The target is a GYD domain-containing protein from Bacteria candidate phyla.

Target sequence: MIFVSTLEIIPGNTDKALELVKKVVPPEDIKILHFLQMFGKPDFYLIFEAPNEEKAMDFILEFSPFLESSTQLGVPVEEL

Starting antibody Fv, with each chain numbered sequentially: VH: QVQLQQSGPELVRPGASVKMSCKASGYGSSHFVMHWVKQRPGQALEWIGMIVSLSDFDTLNQKFRGKATLNVDKSSNTAYMQLSSLTSEDSAVYYCARQIDSKLYWGQGTTLTVSS VL: DIQMTQSPASLSASVGETVTITCRASENINKYLTWYQQKQGKSPQLLVYNANNLAEGVPSRFSGSGSGTQFSLKINSLQPEDFGGYFCQHYYIDPWTFGGGTKLEVK

Computed backbone of the complex, before any changes:
Amino acid sequence: MIFVSTLEIIPGNTDKALELVKKVVPPEDIKILHFLQMFGKPDFYLIFEAPNEEKAMDFILEFSPFLESSTQLGVPVEEL
Amino acid sequence: QVQLQQSGPELVRPGASVKMSCKASGYGSSHFVMHWVKQRPGQALEWIGMIVSLSDFDTLNQKFRGKATLNVDKSSNTAYMQLSSLTSEDSAVYYCARQIDSKLYWGQGTTLTVSS
Amino acid sequence: DIQMTQSPASLSASVGETVTITCRASENINKYLTWYQQKQGKSPQLLVYNANNLAEGVPSRFSGSGSGTQFSLKINSLQPEDFGGYFCQHYYIDPWTFGGGTKLEVK
Repeated sequence: MIFVSTLEIIPGNTDKALELVKKVVPPEDIKILHFLQMFGKPDFYLIFEAPNEEKAMDFILEFSPFLESSTQLGVPVEEL
Repeated sequence: QVQLQQSGPELVRPGASVKMSCKASGYGSSHFVMHWVKQRPGQALEWIGMIVSLSDFDTLNQKFRGKATLNVDKSSNTAYMQLSSLTSEDSAVYYCARQIDSKLYWGQGTTLTVSS
Repeated sequence: DIQMTQSPASLSASVGETVTITCRASENINKYLTWYQQKQGKSPQLLVYNANNLAEGVPSRFSGSGSGTQFSLKINSLQPEDFGGYFCQHYYIDPWTFGGGTKLEVK
């Protein structure tokens, strides 16, 4: 399953947030497809594969100390 | 359901070190953000620091630098805190708390008594 | 460090009364404030997060309000189980800090 997350730095936490983002290591069942620092908002886009919503959320919650996230399930258009 | 099980009470002598554990179980326990908090009677709670299990990223309150060390064991879903060079000021209840989004869910606490 | 000043430190009230507890932050912390209840000898329990969001299972007689530097927890129509300790905590920037607490006692 493909998930799209937006990450926004909690104001005042830029250095800690960047350090956290740079240190991220996905678990074996998560494959990062794209991880982009944006010129604008949101601060980051993260596109990744996970087996299910539960695993996707467990991964994304690792950012919660310094970033707010919003995660949505994506389905490739060719699979509709 | 978030569940945290902390290690039992500790009675130790000044100058020693102690290592406390906090095991995460239940839904979503394989990856966690764990906070540690000190509570002494009659005083405000003190945030010690936190650790991110997936990346091993950690940060400490400057007050606890050199006092506390945070670690994780991913294979057992357990966070650890070591306190060194213990004094009577370290006698307290210590909580672990798991962060899920903007919310903290607390363990039952570990009582540490440092007795001369 | 951001200092959290909580008031009152203790409060006596009767069942059915409405009470308000306040926290002031020394710096702007936006919405990043949490309220906890802690009964004697127990771990803290989440009441409100992001200043005004009620945690799951918390009775609607509890409400949080405020932003920036001034925050309040209101308890309408106190019930016997509401007596105990209350404290705020910010999670804006490290170190995260706590208010000194309020002891809510039955009169």

Every structure and effect on binding described here comes from computation rather than experiment.

The first step substitutes Y to F at light position 32, in CDR-L1. Predicted effect on affinity: strongly detrimental. Y32 lies against target I10 and E68 and hydrogen-bonds to E68. The variant cannot be placed reliably on the target, suggesting that this bond, which F cannot make, is an anchor.

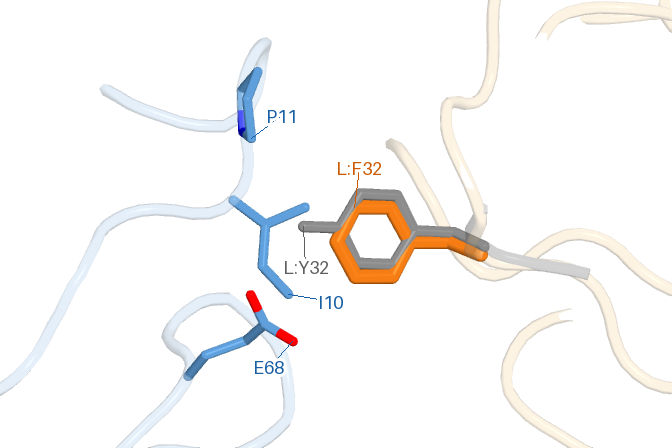
Light Y to F at position 32 near target I10, P11 and E68, with the old side chain gray, the new orange and the target blue. Here and below, any dashes link polar atoms that lie close in one sampled model; the description keeps to bonds found in a majority of the models.

With I to R at heavy position 100, in CDR-H3, predicted affinity is maintained. R keeps the contact with target L61 and adds a salt bridge to D58, but heavy L54 loses target V25. The template stays.

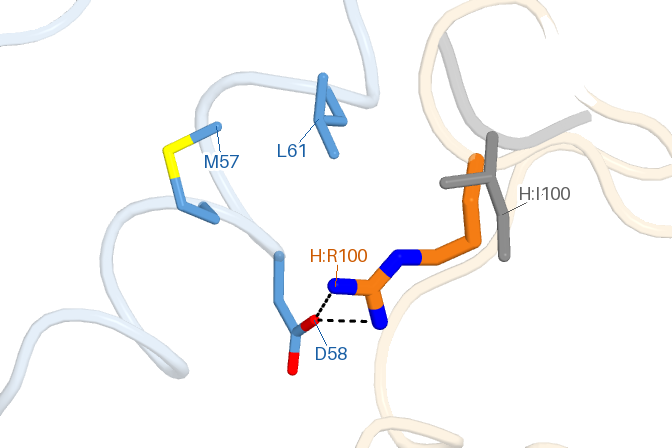
Heavy I to R at position 100, near target D58 and L61.

Assuming the binder acquires L to V at heavy position 54 and I to V at light position 93, the complex is expected to be less stable. Heavy L54 spans target V25, P27, F59 and E62, while light I93 touches G12. Shorter side chains may cover these less well, but the modelled placement is uncertain.

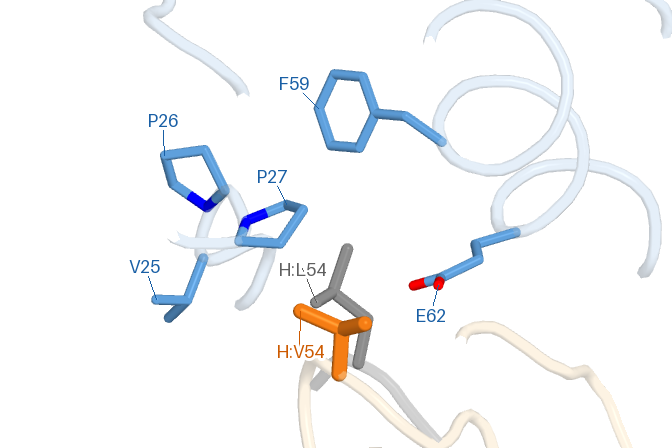
Heavy L to V at position 54, near target V25, P27, F59 and E62.

The binder bearing V to R at heavy position 33 and D to F at light position 94 is predicted to stick far worse than the template. Heavy V33 nestles against target E62 and P65; light D94 only grazes N13 and K16. No dependable complex emerges, and either larger residue could be responsible.

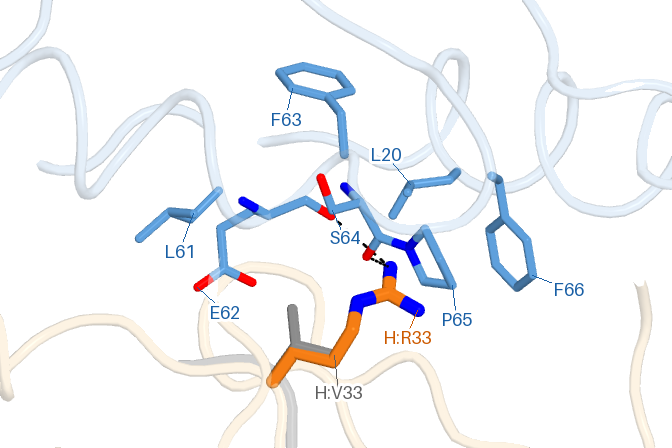
Heavy V to R at position 33, near target E62 and P65.

Next come H to S at heavy position 31 and I to S at light position 93. Predicted effect on affinity: beneficial. Heavy S31 trades packing on target P27 for hydrogen bonds to E62 and the D58 backbone, while light S93 still touches G12. Heavy S55 and F57 lose target K23. The new bonds may help, though neither substitution is tested alone. Both enter the template.

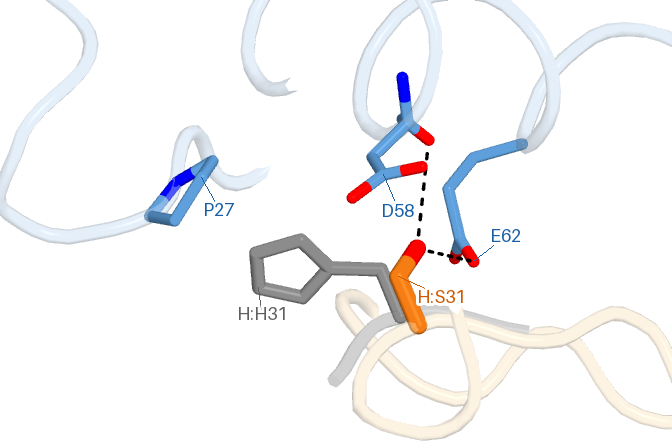
Heavy H to S at position 31, near target P27, D58 and E62.

With L to R at heavy position 54 and Q to V at heavy position 99, predicted affinity falls sharply, and no clear binding arrangement is found. R puts a charge where L rests on target P27 and E62, and V cannot reproduce the hydrogen bond from Q99 to the target's S64 backbone. Either could be costly.

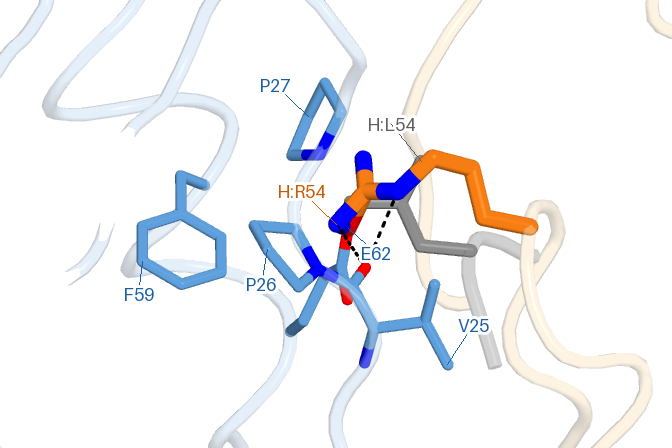
Heavy L to R at position 54, near target P27, F59 and E62.

Given V to H at heavy position 52 and D to Q at light position 94, the modelled complex becomes much less stable. Heavy H52 keeps target L20 and E62, reaches F66 and hydrogen-bonds to the E62 and S64 backbone. Light Q94 bonds to N13 and touches F66. However, heavy V33 loses target E62 and P65, and heavy F32 loses its backbone bond to E62. The new contacts seem to displace more valuable ones.

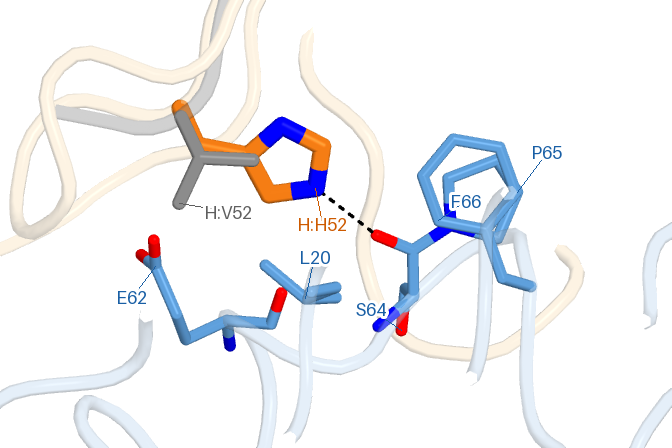
Heavy V to H at position 52, near target L20, E62, S64 and F66.

The binder bearing V to H at heavy position 33 is expected to hold the target far less well than the template. As with R here, its placement is unreliable. This substitution comes alone, suggesting that the space beside target E62 and P65 suits a small hydrophobic residue.

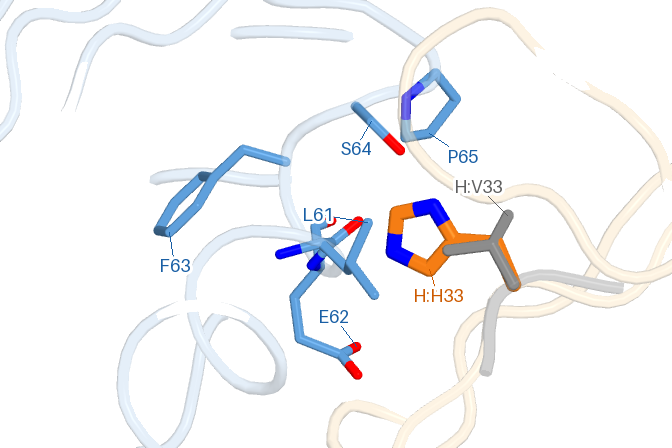
Heavy V to H at position 33, near target E62 and P65.

Another step pairs S to T at heavy position 55 with Y to D at light position 92. Predicted effect on affinity: strongly detrimental. Heavy S55 has only marginal contacts, whereas light Y92 covers target P11 and G12 and bonds to N13 through its backbone. Short, acidic D may cover this loop poorly, but the variant yields no trustworthy structure to check.

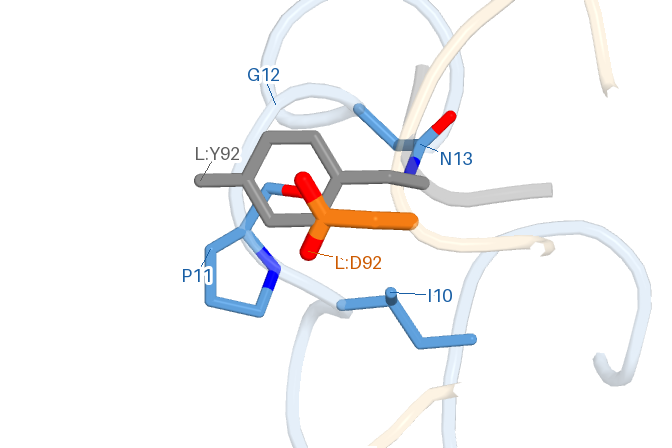
Light Y to D at position 92, near target P11, G12 and N13.

With S to Y at heavy position 31, computed affinity is about unchanged. The ring exchanges hydrogen bonds to target D58 and E62 for packing on P27 and E62, and heavy L54 regains target F59. The trade appears even, and S stays.

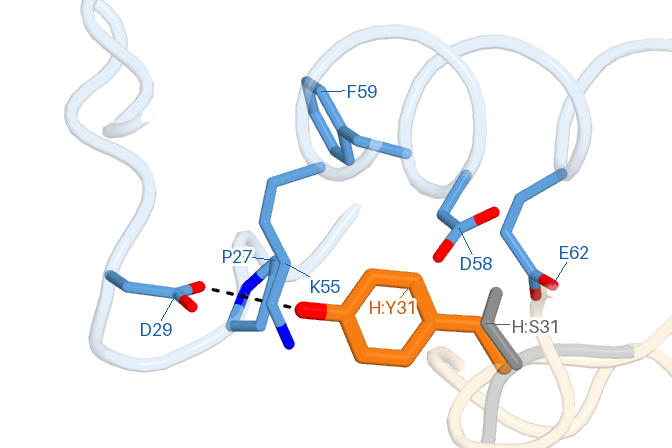
Heavy S to Y at position 31, near target P27, D58 and E62.

If the binder acquires Y to R at light position 92 and D to I at light position 94, the complex is predicted to be more stable. R92 retains the P11 contact and the backbone bond to N13, and adds a hydrogen bond to the target's P11 backbone. I94 replaces a scarcely engaged charge with packing on target K16 and F66. Either or both may contribute, and these CDR-L3 substitutions join the template.

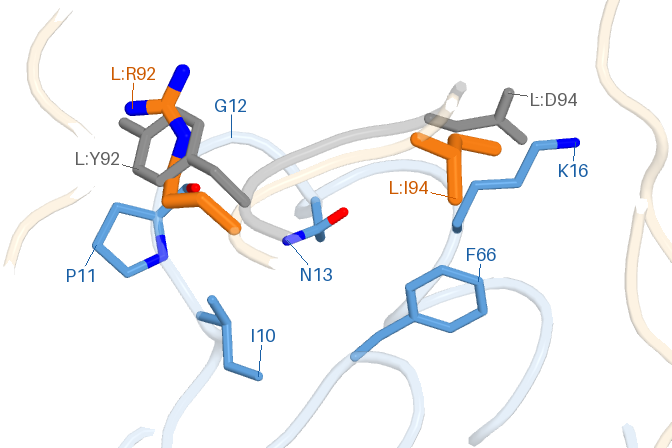
Light Y to R at position 92 and D to I at position 94, near target P11, N13, K16 and F66.

The binder bearing T to R at heavy position 59 and D to N at heavy position 101 is predicted to bind much more weakly than the template. T59 hydrogen-bonds to target K16, which R might repel, while D101 just brushes target L61 and S64. With the complex poorly defined, the cause remains open.

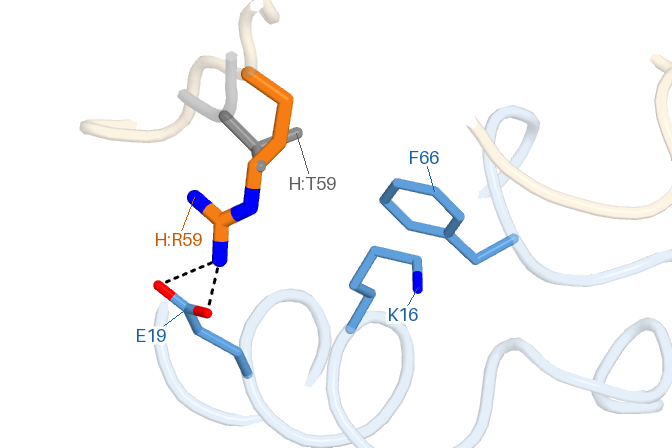
Heavy T to R at position 59, near target K16, E19 and F66.

The next substitution is Y to R at light position 91. Predicted effect on affinity: beneficial. Y makes no lasting target contact, and R only skims target I10 and S64, so direct contacts hardly explain the gain. Attraction to nearby target E68 is one possibility. The template takes R91.

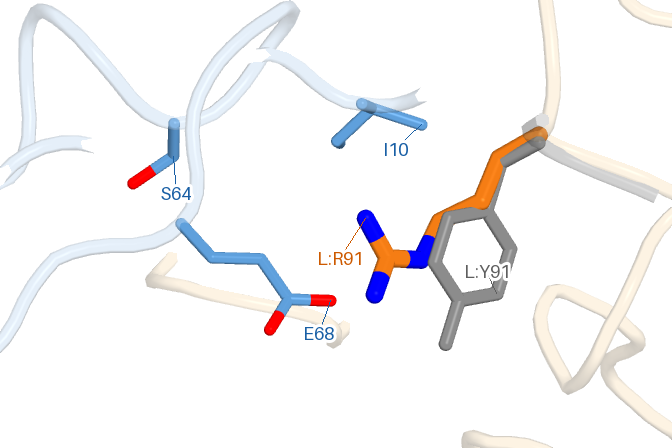
Light Y to R at position 91, near target I10, S64 and E68.

With Y to W at light position 32 and S to E at light position 93, predicted affinity holds level. Unlike F, W can donate a hydrogen bond, and it keeps the one to target E68 while reaching P11. Light E93 touches target G12 and light R91 forms a salt bridge with E68, but heavy S31 loses its bond to D58. Neither substitution is kept.

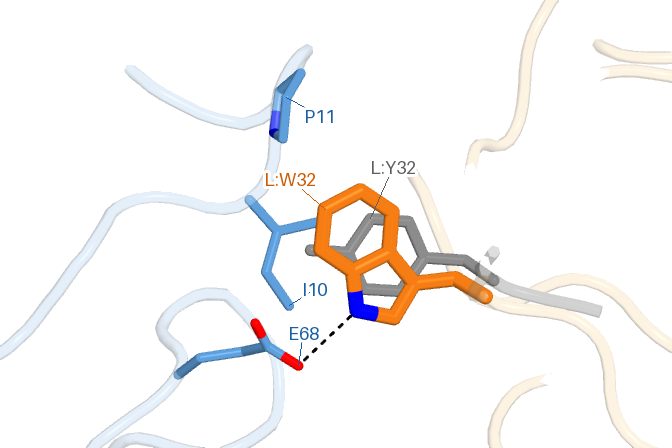
Light Y to W at position 32, near target I10, P11 and E68.

Assuming D to S at heavy position 56 and R to K at light position 91, the complex is expected to be less stable. Heavy D56 loses its faint contact with target K23, light K91 makes no persistent contact, and heavy S55 and F57 also release K23. Either the acid near K23 or the longer reach of R may matter.

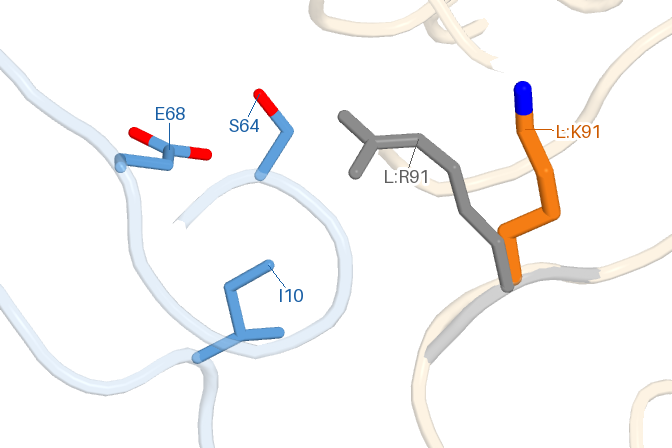
Light R to K at position 91, near target I10, S64 and E68.

The binder bearing F to L at heavy position 32 and S to V at light position 93 is modelled to stick about as well as the template, which is retained. Heavy L32 loses the backbone bond to target E62, but heavy S31 and S55 gain bonds to it; heavy T59 loses its bond to target K16. Light V93 rests on G12. Its apparent tolerance here hints that heavy position 54 caused the earlier loss when both became V.

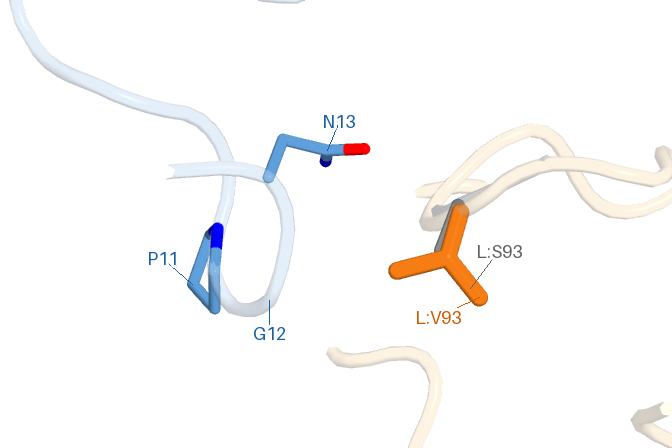
Light S to V at position 93, near target P11, G12 and N13.

The best design carries heavy S31 and light R91, R92, S93 and I94. It has a confidently modelled interface and is predicted to bind far better than the start.

Its sequence: VH: QVQLQQSGPELVRPGASVKMSCKASGYGSSSFVMHWVKQRPGQALEWIGMIVSLSDFDTLNQKFRGKATLNVDKSSNTAYMQLSSLTSEDSAVYYCARQIDSKLYWGQGTTLTVSS VL: DIQMTQSPASLSASVGETVTITCRASENINKYLTWYQQKQGKSPQLLVYNANNLAEGVPSRFSGSGSGTQFSLKINSLQPEDFGGYFCQHRRSIPWTFGGGTKLEVK

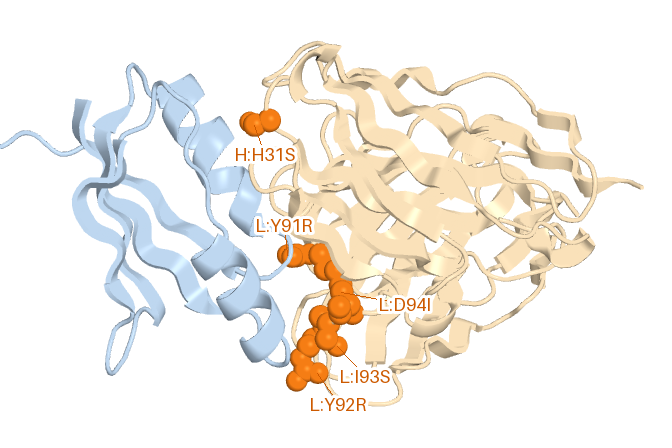
The whole final complex, with the target pale blue, the binder pale orange and side chains that differ from the start as orange spheres.

On this target, the predictions favor an aromatic hydrogen-bond donor, Y or W, at light position 32 facing target E68, and a small hydrophobic residue at heavy position 33 against E62 and P65. Heavy V52, L54 and F57 supply further packing, and heavy T59 and Q99 bond to target K16 and S64, though evidence for their importance is indirect. In CDR-L3, the predictions favor R at 91 and, as a pair, R at 92 beside the P11 loop with hydrophobic I at 94 against K16 and F66. Heavy 31 and 100 and light 93 appear more permissive. They argue against F at light 32, bulky polar residues at heavy 33, and added contacts that dislodge the heavy chain from E62 and P65.